The binder covered a charged helical face of its target, a DUF6457 domain-containing protein from Actinomycetes, along with the loop that follows that helix and a stretch near the N-terminus. The binder was an antibody Fv, with VH and VL each numbered sequentially. All structures and binding outcomes came from a model's predictions, and nothing was assayed.

Target: MSTYPPGLDRWADELAPALGLSQADVPTEVLLDVTRDVAHAVLRPAGPITTYLIGLAVANGMSVEDAAARVHELVKAKEAG

Starting Fv: VH: EVQLQQSGPELVKPGASVKMSCKASGYTFTFHDMHWVKQKPGQGLEWIGYIDPKTGKTKYNEKFKGKATLTSDKSSSTAYMELSSLTSEDSAVYYCARDDPLDYWGQGTLVTVSA VL: DIVMTQSPATLSVTPGDRVSLSCRASQSIMNYLHWYRQKSHESPRLLIKYASTLESGIPSRFSGSGSGSDFTLSINSVEPEDVGVYYCQNSYTSVSTFGSGTKLEIK

This is the structural model for those sequences.
């Protein structure tokens, strides 16, 4: 059923309380898609940087879908130019 | 157990094309890019490119653009490489390898181009 | 493209020797550097990932160090089965490159 390793959900369930976060629906597939897109188009280490910045944007009120879409658009512009 | 099983050796004539396969098992095929690597007899490793089986996106070493074409089939967990307009310079062993990093390699496909 | 330069081209040693193989990148690649060994008539095998992390199943006599552009693979006591060609590989960008290899021989 999952399109990604189920161990990632178990890890998120462990990590969230360790960081003082309540149980949250982690958008794992969206984050993985953005990470692959950025790694392919920019640099491999840009993945972690991007996911961190998405987290800040979401904490400030942006939806994760909107944040991811903006990243994908920047990647498209970079691949075109 | 992760395995990459490549198709058998090919003996082909100059000017022809050849298409080889790399069947993946023991992991979810779409989770990893599949890379292809050339090695001429007695020589080093030369990176050809990769395919992302989830999206079909590819990236090629500039040297192999127009020579190699990478495709995949999600339903059979198989990656393919086609080499076109073969010359003696294409005689080599070709490996598939799963990234990142290249932790599992196929056994190699020997291509011999003989006039 | 990022050029990976390996030295020496060939290294002849006696069992028990400590050896170091060099790999240099033409620009910083952080720790996105991996080491492989290829024995005669075999596929390459991953030894060390991300500059210094030993792959599961690889003997502890192998180690990797370095970051940025200057990397070293060390074998602290060479054994006869270590004969082969050692390659470094950059995965920093979507265009990957291998070094030309270092052949390790036993005298």
């Amino acid at each position: 059923m999952s399109t990604y390793p189920p161990g990632l959900d178990r890890w998120a369930d462990e990590l969230a309380p360790a960081l003082g976060l309540s149980q949250a629906d982690v958008p794992t597939e969206v984050l993985l898609d953005v990470t692959r897109d950025v790694a392919h188009a920019v640099l491999r280490p840009a993945g972690p940087i991007t996911t961190y910045l998405i987290g800040l944007a979401v904490a400030n009120g942006m939806s994760v879908e909107d944040a991811a879409a903006r990243v994908h658009e920047l990647v498209k512009a970079k691949e075109a130019g | 157990e992760v395995q990459l099983q490549q198709s058998g050796p090919e003996l082909v004539k100059p000017g022809a094309s050849v298409k080889m396969s790399c069947k993946a098992s023991g992991y979810t095929f779409t989770f990893h890019d599949m890379h292809w690597v050339k090695q001429k007899p007695g020589q080093g490793l030369e990176w050809i490119g990769y395919i992302d089986p989830k999206t079909g996106k590819t990236k090629y070493n500039e040297k192999f653009k127009g020579k190699a074409t990478l495709t995949s089939d999600k339903s059979s967990s198989t990656a393919y490489m086609e080499l076109s307009s073969l010359t003696s310079e294409d005689s080599a062993v070709y490996y598939c390898a799963r990234d990142d990093p290249l932790d599992y390699w196929g056994q190699g496909t020997l291509v011999t181009v003989s006039a | 493209d990022i050029v990976m330069t390996q030295s020496p081209a060939t290294l002849s040693v006696t069992p028990g020797d400590r050896v170091s193989l060099s790999c240099r990148a033409s620009q910083s690649i952080m720790n996105y550097l991996h080491w492989y060994r290829q024995k005669s008539h075999e596929s390459p095998r991953l030894l060390i990932k991300y500059a210094s992390t030993l792959e599961s199943g690889i003997p502890s006599r192998f180690s990797g160090s370095g970051s940025g552009s200057d990397f070293t693979l060390s074998i602290n006591s060479v054994e006869p089965e270590d004969v082969g060609v050692y390659y470094c590989q950059n995965s920093y960008t979507s265009v990957s490159t291998f070094g030309s290899g270092t052949k390790l021989e036993i005298k």

At the outset, VH F31 lay against target T3, Y4 and P5. VH D33 and D52 paired with target R36, VH K54 and K57 met the target's acidic residues, and VH Y50 rested on target H40. VL covered target L43, R44 and P45. Each design was built on the best one so far, called the reference.

The first design combined VH F31Q, K54H and D100F, and predicted affinity fell. No reliable pose emerged, so the new contacts were unknown. The substitutions removed the ring beside target Y4 and P5 and the lysine paired with target E29 and D33, and either loss could have mattered.

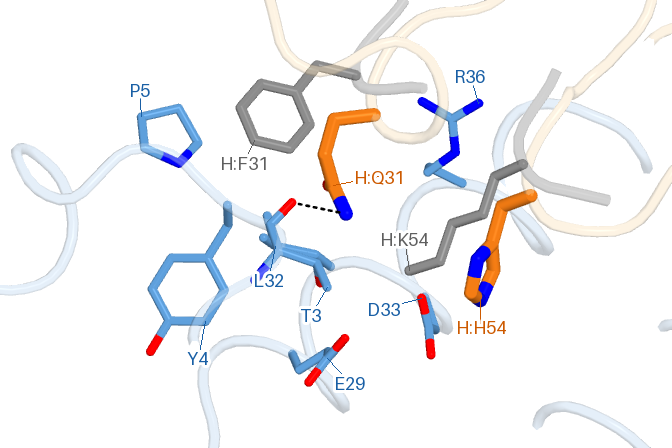
VH F31Q and K54H are shown near target Y4, P5, E29 and D33, with old side chains gray, new ones orange and target residues blue. Here and below, any dashes link polar atoms that lie close in one sampled model; a bond that most other predictions lack is treated as absent in the text.

With VH P53A and VL Y32R, the design was inferior by the score. The model could not place it with confidence. VH P53 had only grazed target R36, but VL Y32 had packed against target R44 and P45, where an arginine might have met repulsion.

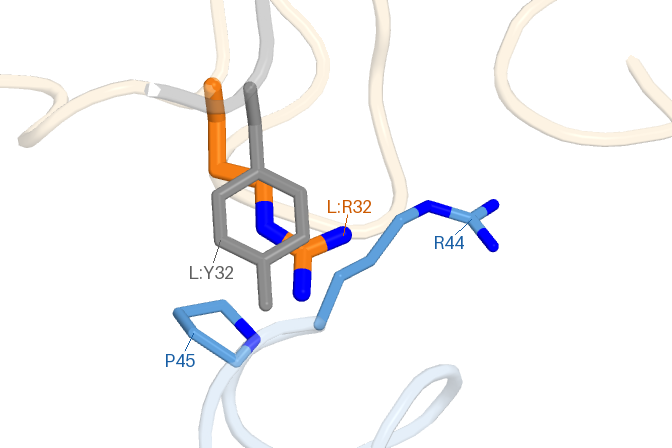
VL Y32R is shown with target R44 and P45.

VH H32L and T55K, together with VL Y92L, raised predicted affinity. VH T55 had lacked a steady contact, whereas the lysine formed salt bridges with target D33 and D37, although VH K54 gave up its own bridge to target D33. VL L92 preserved the tyrosine's packing on target L43 and P45 and its backbone hydrogen bond to target R44. VH position 32 still only brushed the target. The added charge pairing was a plausible cause, though it was not isolated. This design became the reference.

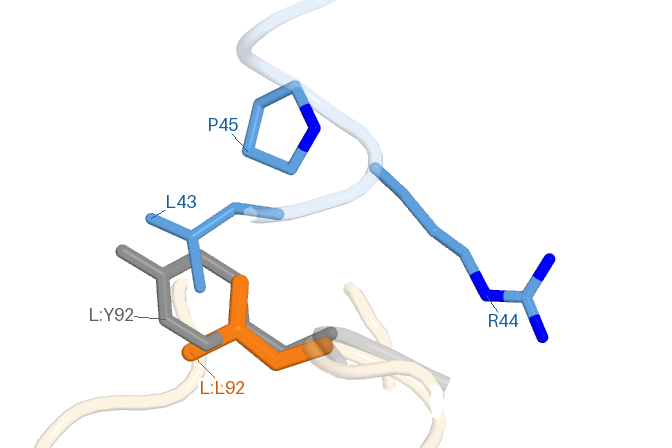
VL Y92L is shown with target L43, R44 and P45.

Predicted affinity dropped with VH K55Y and VL S91F, and the pose was uncertain. Tyrosine could not replace the lysine's salt bridges to target D33 and D37. VL position 91 also gained bulk beside target R44, with unknown effect.

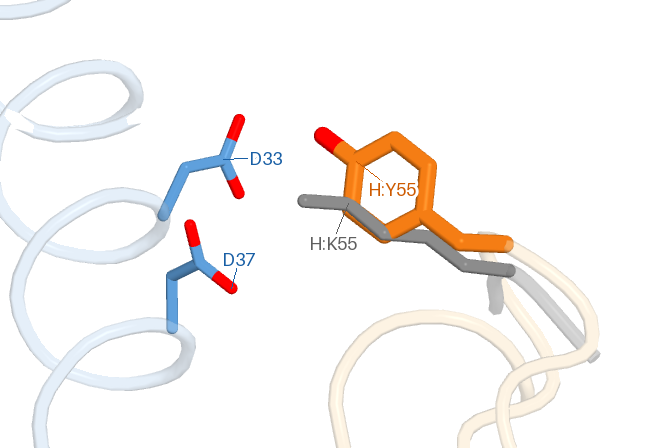
VH K55Y is shown with target D33 and D37.

The pairing of VH K57R and VL T93Y was inferior by the score. In the reference, VH K57 bridged to target E79 and VL T93 touched target L43. Arginine retained the charge, and without a dependable pose the decline went unexplained.

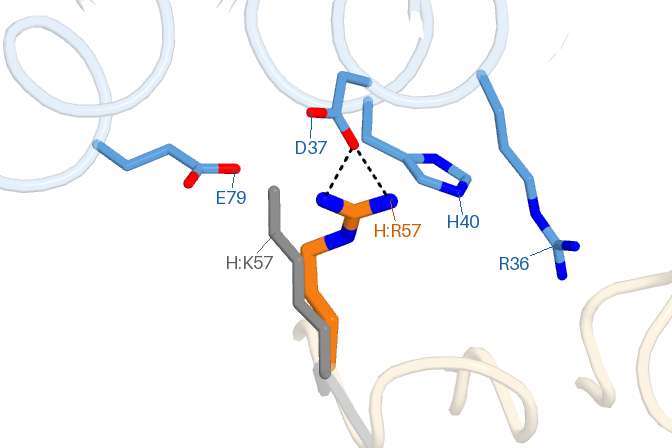
VH K57R is shown with target R36, D37, H40 and E79.

VH Y50W and D52T lowered predicted affinity. This complex also had no trustworthy structure. Both original residues had touched target H40, and the aspartate had paired with target R36. A small, neutral threonine may have offered too little in exchange.

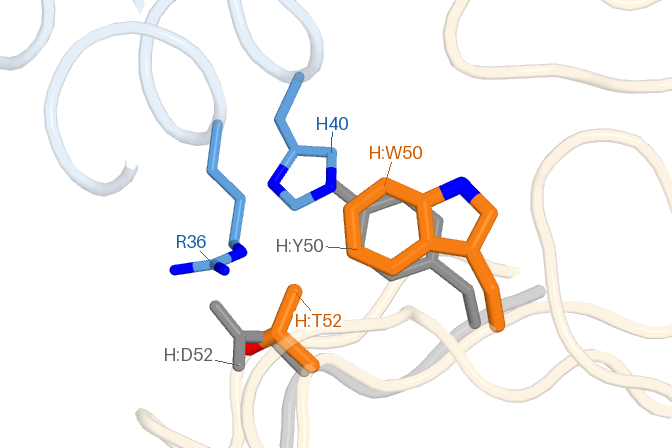
VH D52T and Y50W are shown with target R36 and H40.

VL Y32L and S91Y left predicted affinity about level. The leucine kept contact with target P45 but not R44, while the new tyrosine, like the serine, packed on target R44 and bonded to it through the backbone. VL M30 lost target P45, and VH K59 gained a hydrogen bond to the backbone of target H40. VL position 91 could thus hold a ring, at least alongside this leucine. The reference stood.

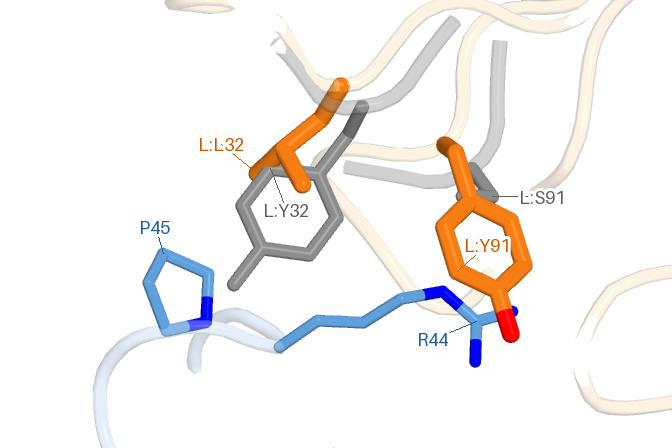
VL Y32L and S91Y are shown with target R44 and P45.

A design bearing VH L32Q and P53D was roughly equivalent by the score. The glutamine added a backbone hydrogen bond to target R36, which the aspartate merely skimmed, as the proline had. Both positions seemed peripheral, and neither substitution was kept.

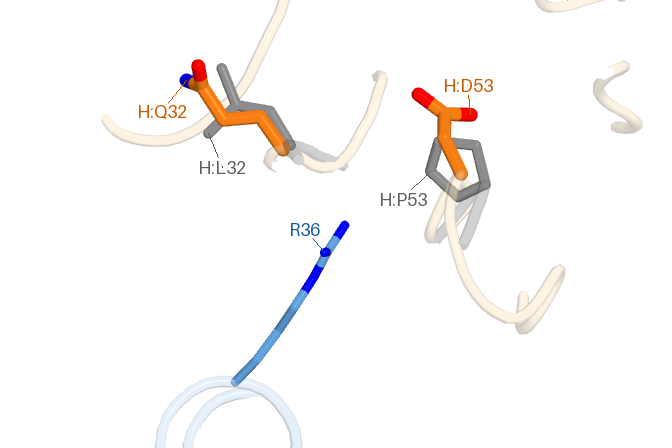
VH L32Q and P53D are shown with target R36.

Predicted affinity rose with VH T30S and D52W. The tryptophan gave up the aspartate's salt bridge but spread across target D33, R36, D37 and H40. The serine lost the threonine's backbone hydrogen bond to target R36. Elsewhere, VH T28 reached target T3, VH D33 and K54 added packing, and VH D99 lost its bridge to target R44. Broad coverage by the indole ring, which threonine could not have supplied, probably outweighed these losses. Both substitutions passed into the reference.

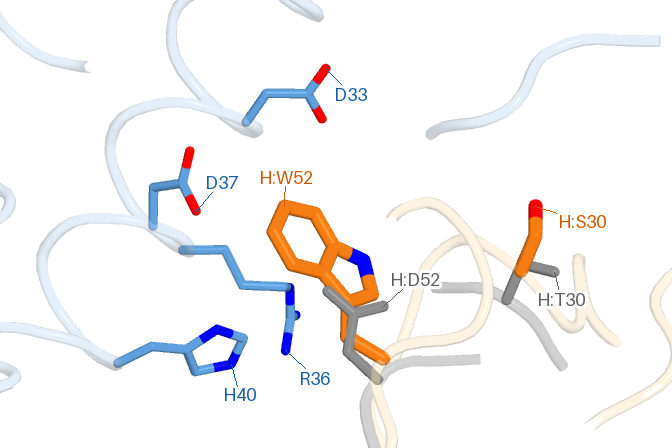
VH D52W and T30S are shown with target D33, R36, D37 and H40.

Combining VH L32E and Y50F with VL S94G gave a design inferior by the score. The glutamate gained a salt bridge to target R36, the phenylalanine stayed on target H40, and VH K59 bonded to that histidine's backbone. Glycine, however, lost the serine's packing and hydrogen bond to target H40, which may have cost more than the additions returned.

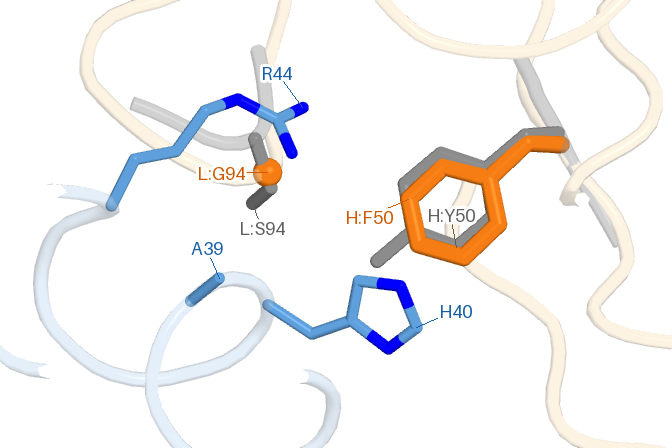
VL S94G and VH Y50F are shown with target A39, H40 and R44.

VH K54Y, VL Y32N and VL T93S sent predicted affinity sharply down. No convincing pose was found. Gone were the lysine that bridged target E29 and D33 and the ring that covered target R44 and P45. VL T93 had made only marginal contact, so it was a less likely cause.

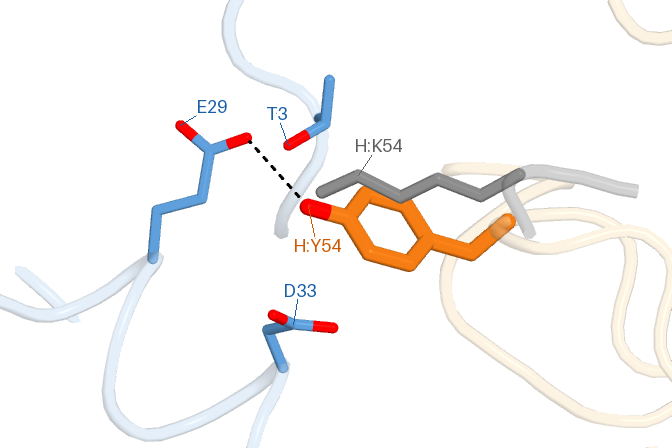
VH K54Y is shown with target T3, E29 and D33.

The design with VH D33N, VH Y50L and VL M30F was far inferior by the score, and its placement was unresolved. Asparagine lacked the charge that had paired with target R36, and leucine removed a ring from target H40. VL M30 had touched target P45. The three effects could not be separated.

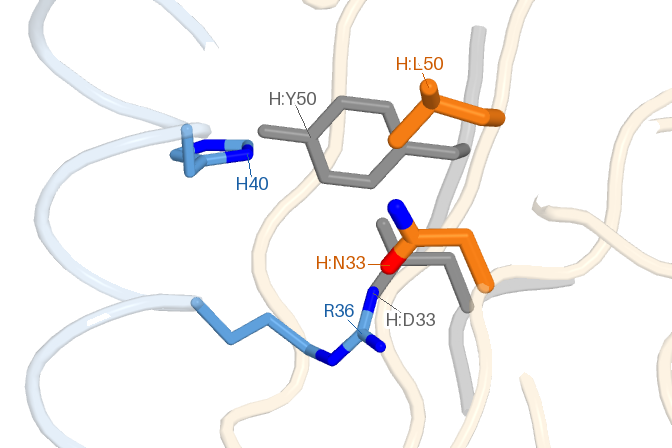
VH D33N and Y50L are shown with target R36 and H40.

With VH T28I and Y50W, predicted affinity rose greatly. The threonine had touched only target T3, whereas isoleucine packed along target T3, Y4 and P5, with VH F31 ceding T3. The tryptophan remained on target H40, which also gained packing from VH D33 and a hydrogen bond to its backbone from VH K59. VH K55 added packing on target D33. Fuller nonpolar coverage of both sites was a likely explanation. VH Y50W had earlier accompanied a decline when paired with D52T, suggesting that its partners mattered. This design became the reference.

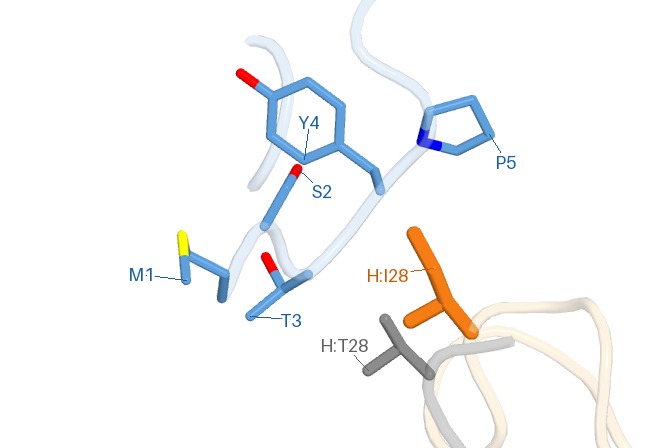
VH T28I is shown with target S2, T3, Y4 and P5.

VH F31E and VL Y32R produced a steep fall in predicted affinity. The glutamate hydrogen-bonded to target T3 but abandoned the packing on target Y4 and P5, and brought its negative charge close to target E29 and D33. The arginine kept target P45 but lost R44, as did the backbone hydrogen bond from VL S91. Each substitution appeared to put a charge where the target already carried the same one.

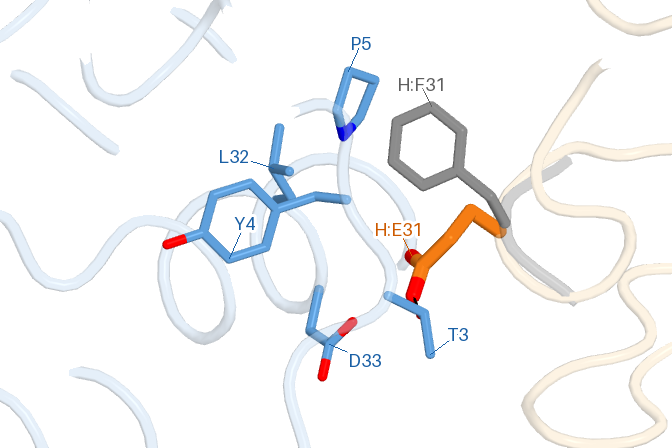
VH F31E is shown with target T3, Y4, P5, L32 and D33.

By the score, VH K57N with VL S94Q was greatly inferior. The asparagine traded salt bridges with target D37 and E79 for a hydrogen bond to target H40. The glutamine still packed on that histidine, but the bonds to its backbone from VL S94 and VH K59 disappeared, as did VL L92's contact with target L43. The new bond apparently compensated poorly.

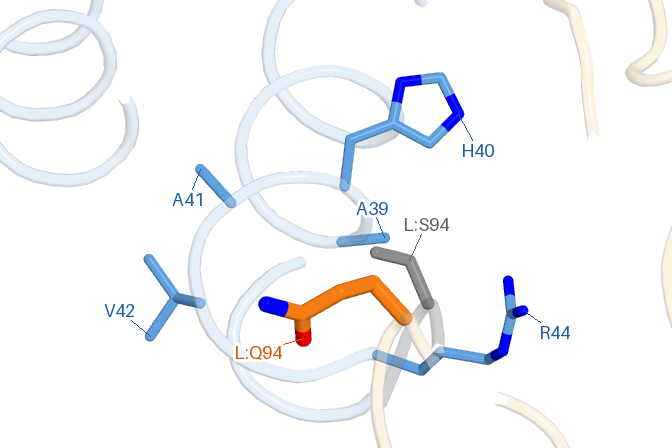
VL S94Q is shown with target A39, H40, V42 and R44.

Predicted affinity fell markedly with VH F31W, VH K59P and VL L92V, and no pose could be trusted. Proline could not reproduce the lysine's bond to target H40. Tryptophan may have been too large beside target Y4 and P5, or valine too short for target L43 and P45.

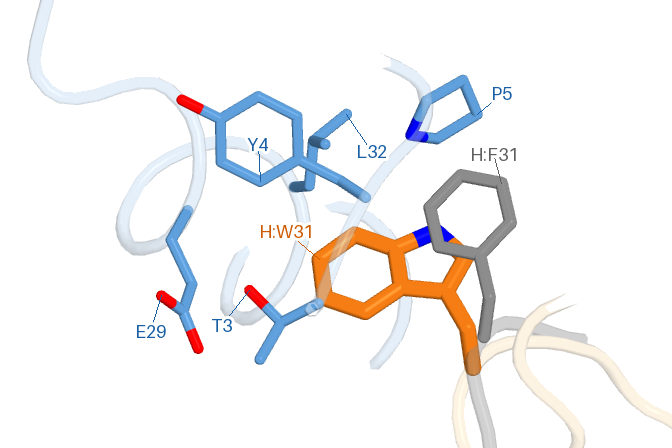
VH F31W is shown with target T3, Y4, P5, E29 and L32.

VH F31M and D99N were together inferior by the score. Methionine retained the phenylalanine's contacts, but asparagine lost the salt bridge that VH D99 made with target R36 in this reference. VH K59 also lost its bond to target H40. The missing charge was the more visible explanation, though methionine may have contributed.

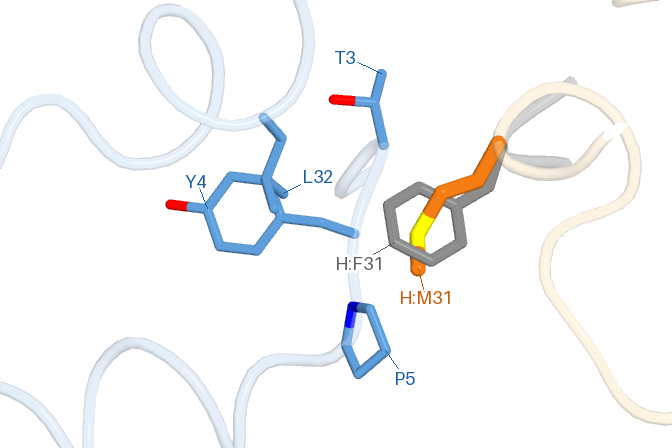
VH F31M is shown with target T3, Y4, P5 and L32.

The best design overall was the reference established by VH T28I and Y50W, which also carried VH T30S, H32L, D52W and T55K and VL Y92L. It was far superior to the starting Fv by the score, and its interface was predicted with confidence.

Final Fv: VH: EVQLQQSGPELVKPGASVKMSCKASGYIFSFLDMHWVKQKPGQGLEWIGWIWPKKGKTKYNEKFKGKATLTSDKSSSTAYMELSSLTSEDSAVYYCARDDPLDYWGQGTLVTVSA VL: DIVMTQSPATLSVTPGDRVSLSCRASQSIMNYLHWYRQKSHESPRLLIKYASTLESGIPSRFSGSGSGSDFTLSINSVEPEDVGVYYCQNSLTSVSTFGSGTKLEIK

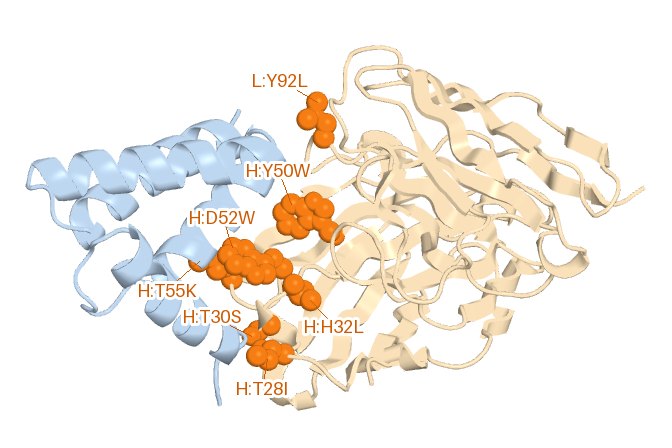
The final complex is shown with the target pale blue, the binder pale orange and side chains that differ from the start as orange spheres.

The predictions favored nonpolar side chains, VH I28 and F31, against the target's N-terminal stretch, and large rings, VH W50 and W52, around target H40. Hydrogen bonds from VH K59 and VL S94 held that histidine's backbone. Charges were best matched locally: VH K54, K55 and K57 faced target E29, D33, D37 and E79, VH D33 and D99 met target R36, and VH D100 met target R44. The target's L43 to P45 segment suited uncharged packing from VL M30, Y32 and L92, with backbone hydrogen bonds from VL S91 and L92.

The predictions disfavored an acid at VH 31, arginine at VL 32, replacing VL S94, and neutralizing the paired lysines or aspartates, with VH D52W the exception that offered broad packing in return. Because substitutions always came in groups, these preferences remained inferences about single positions.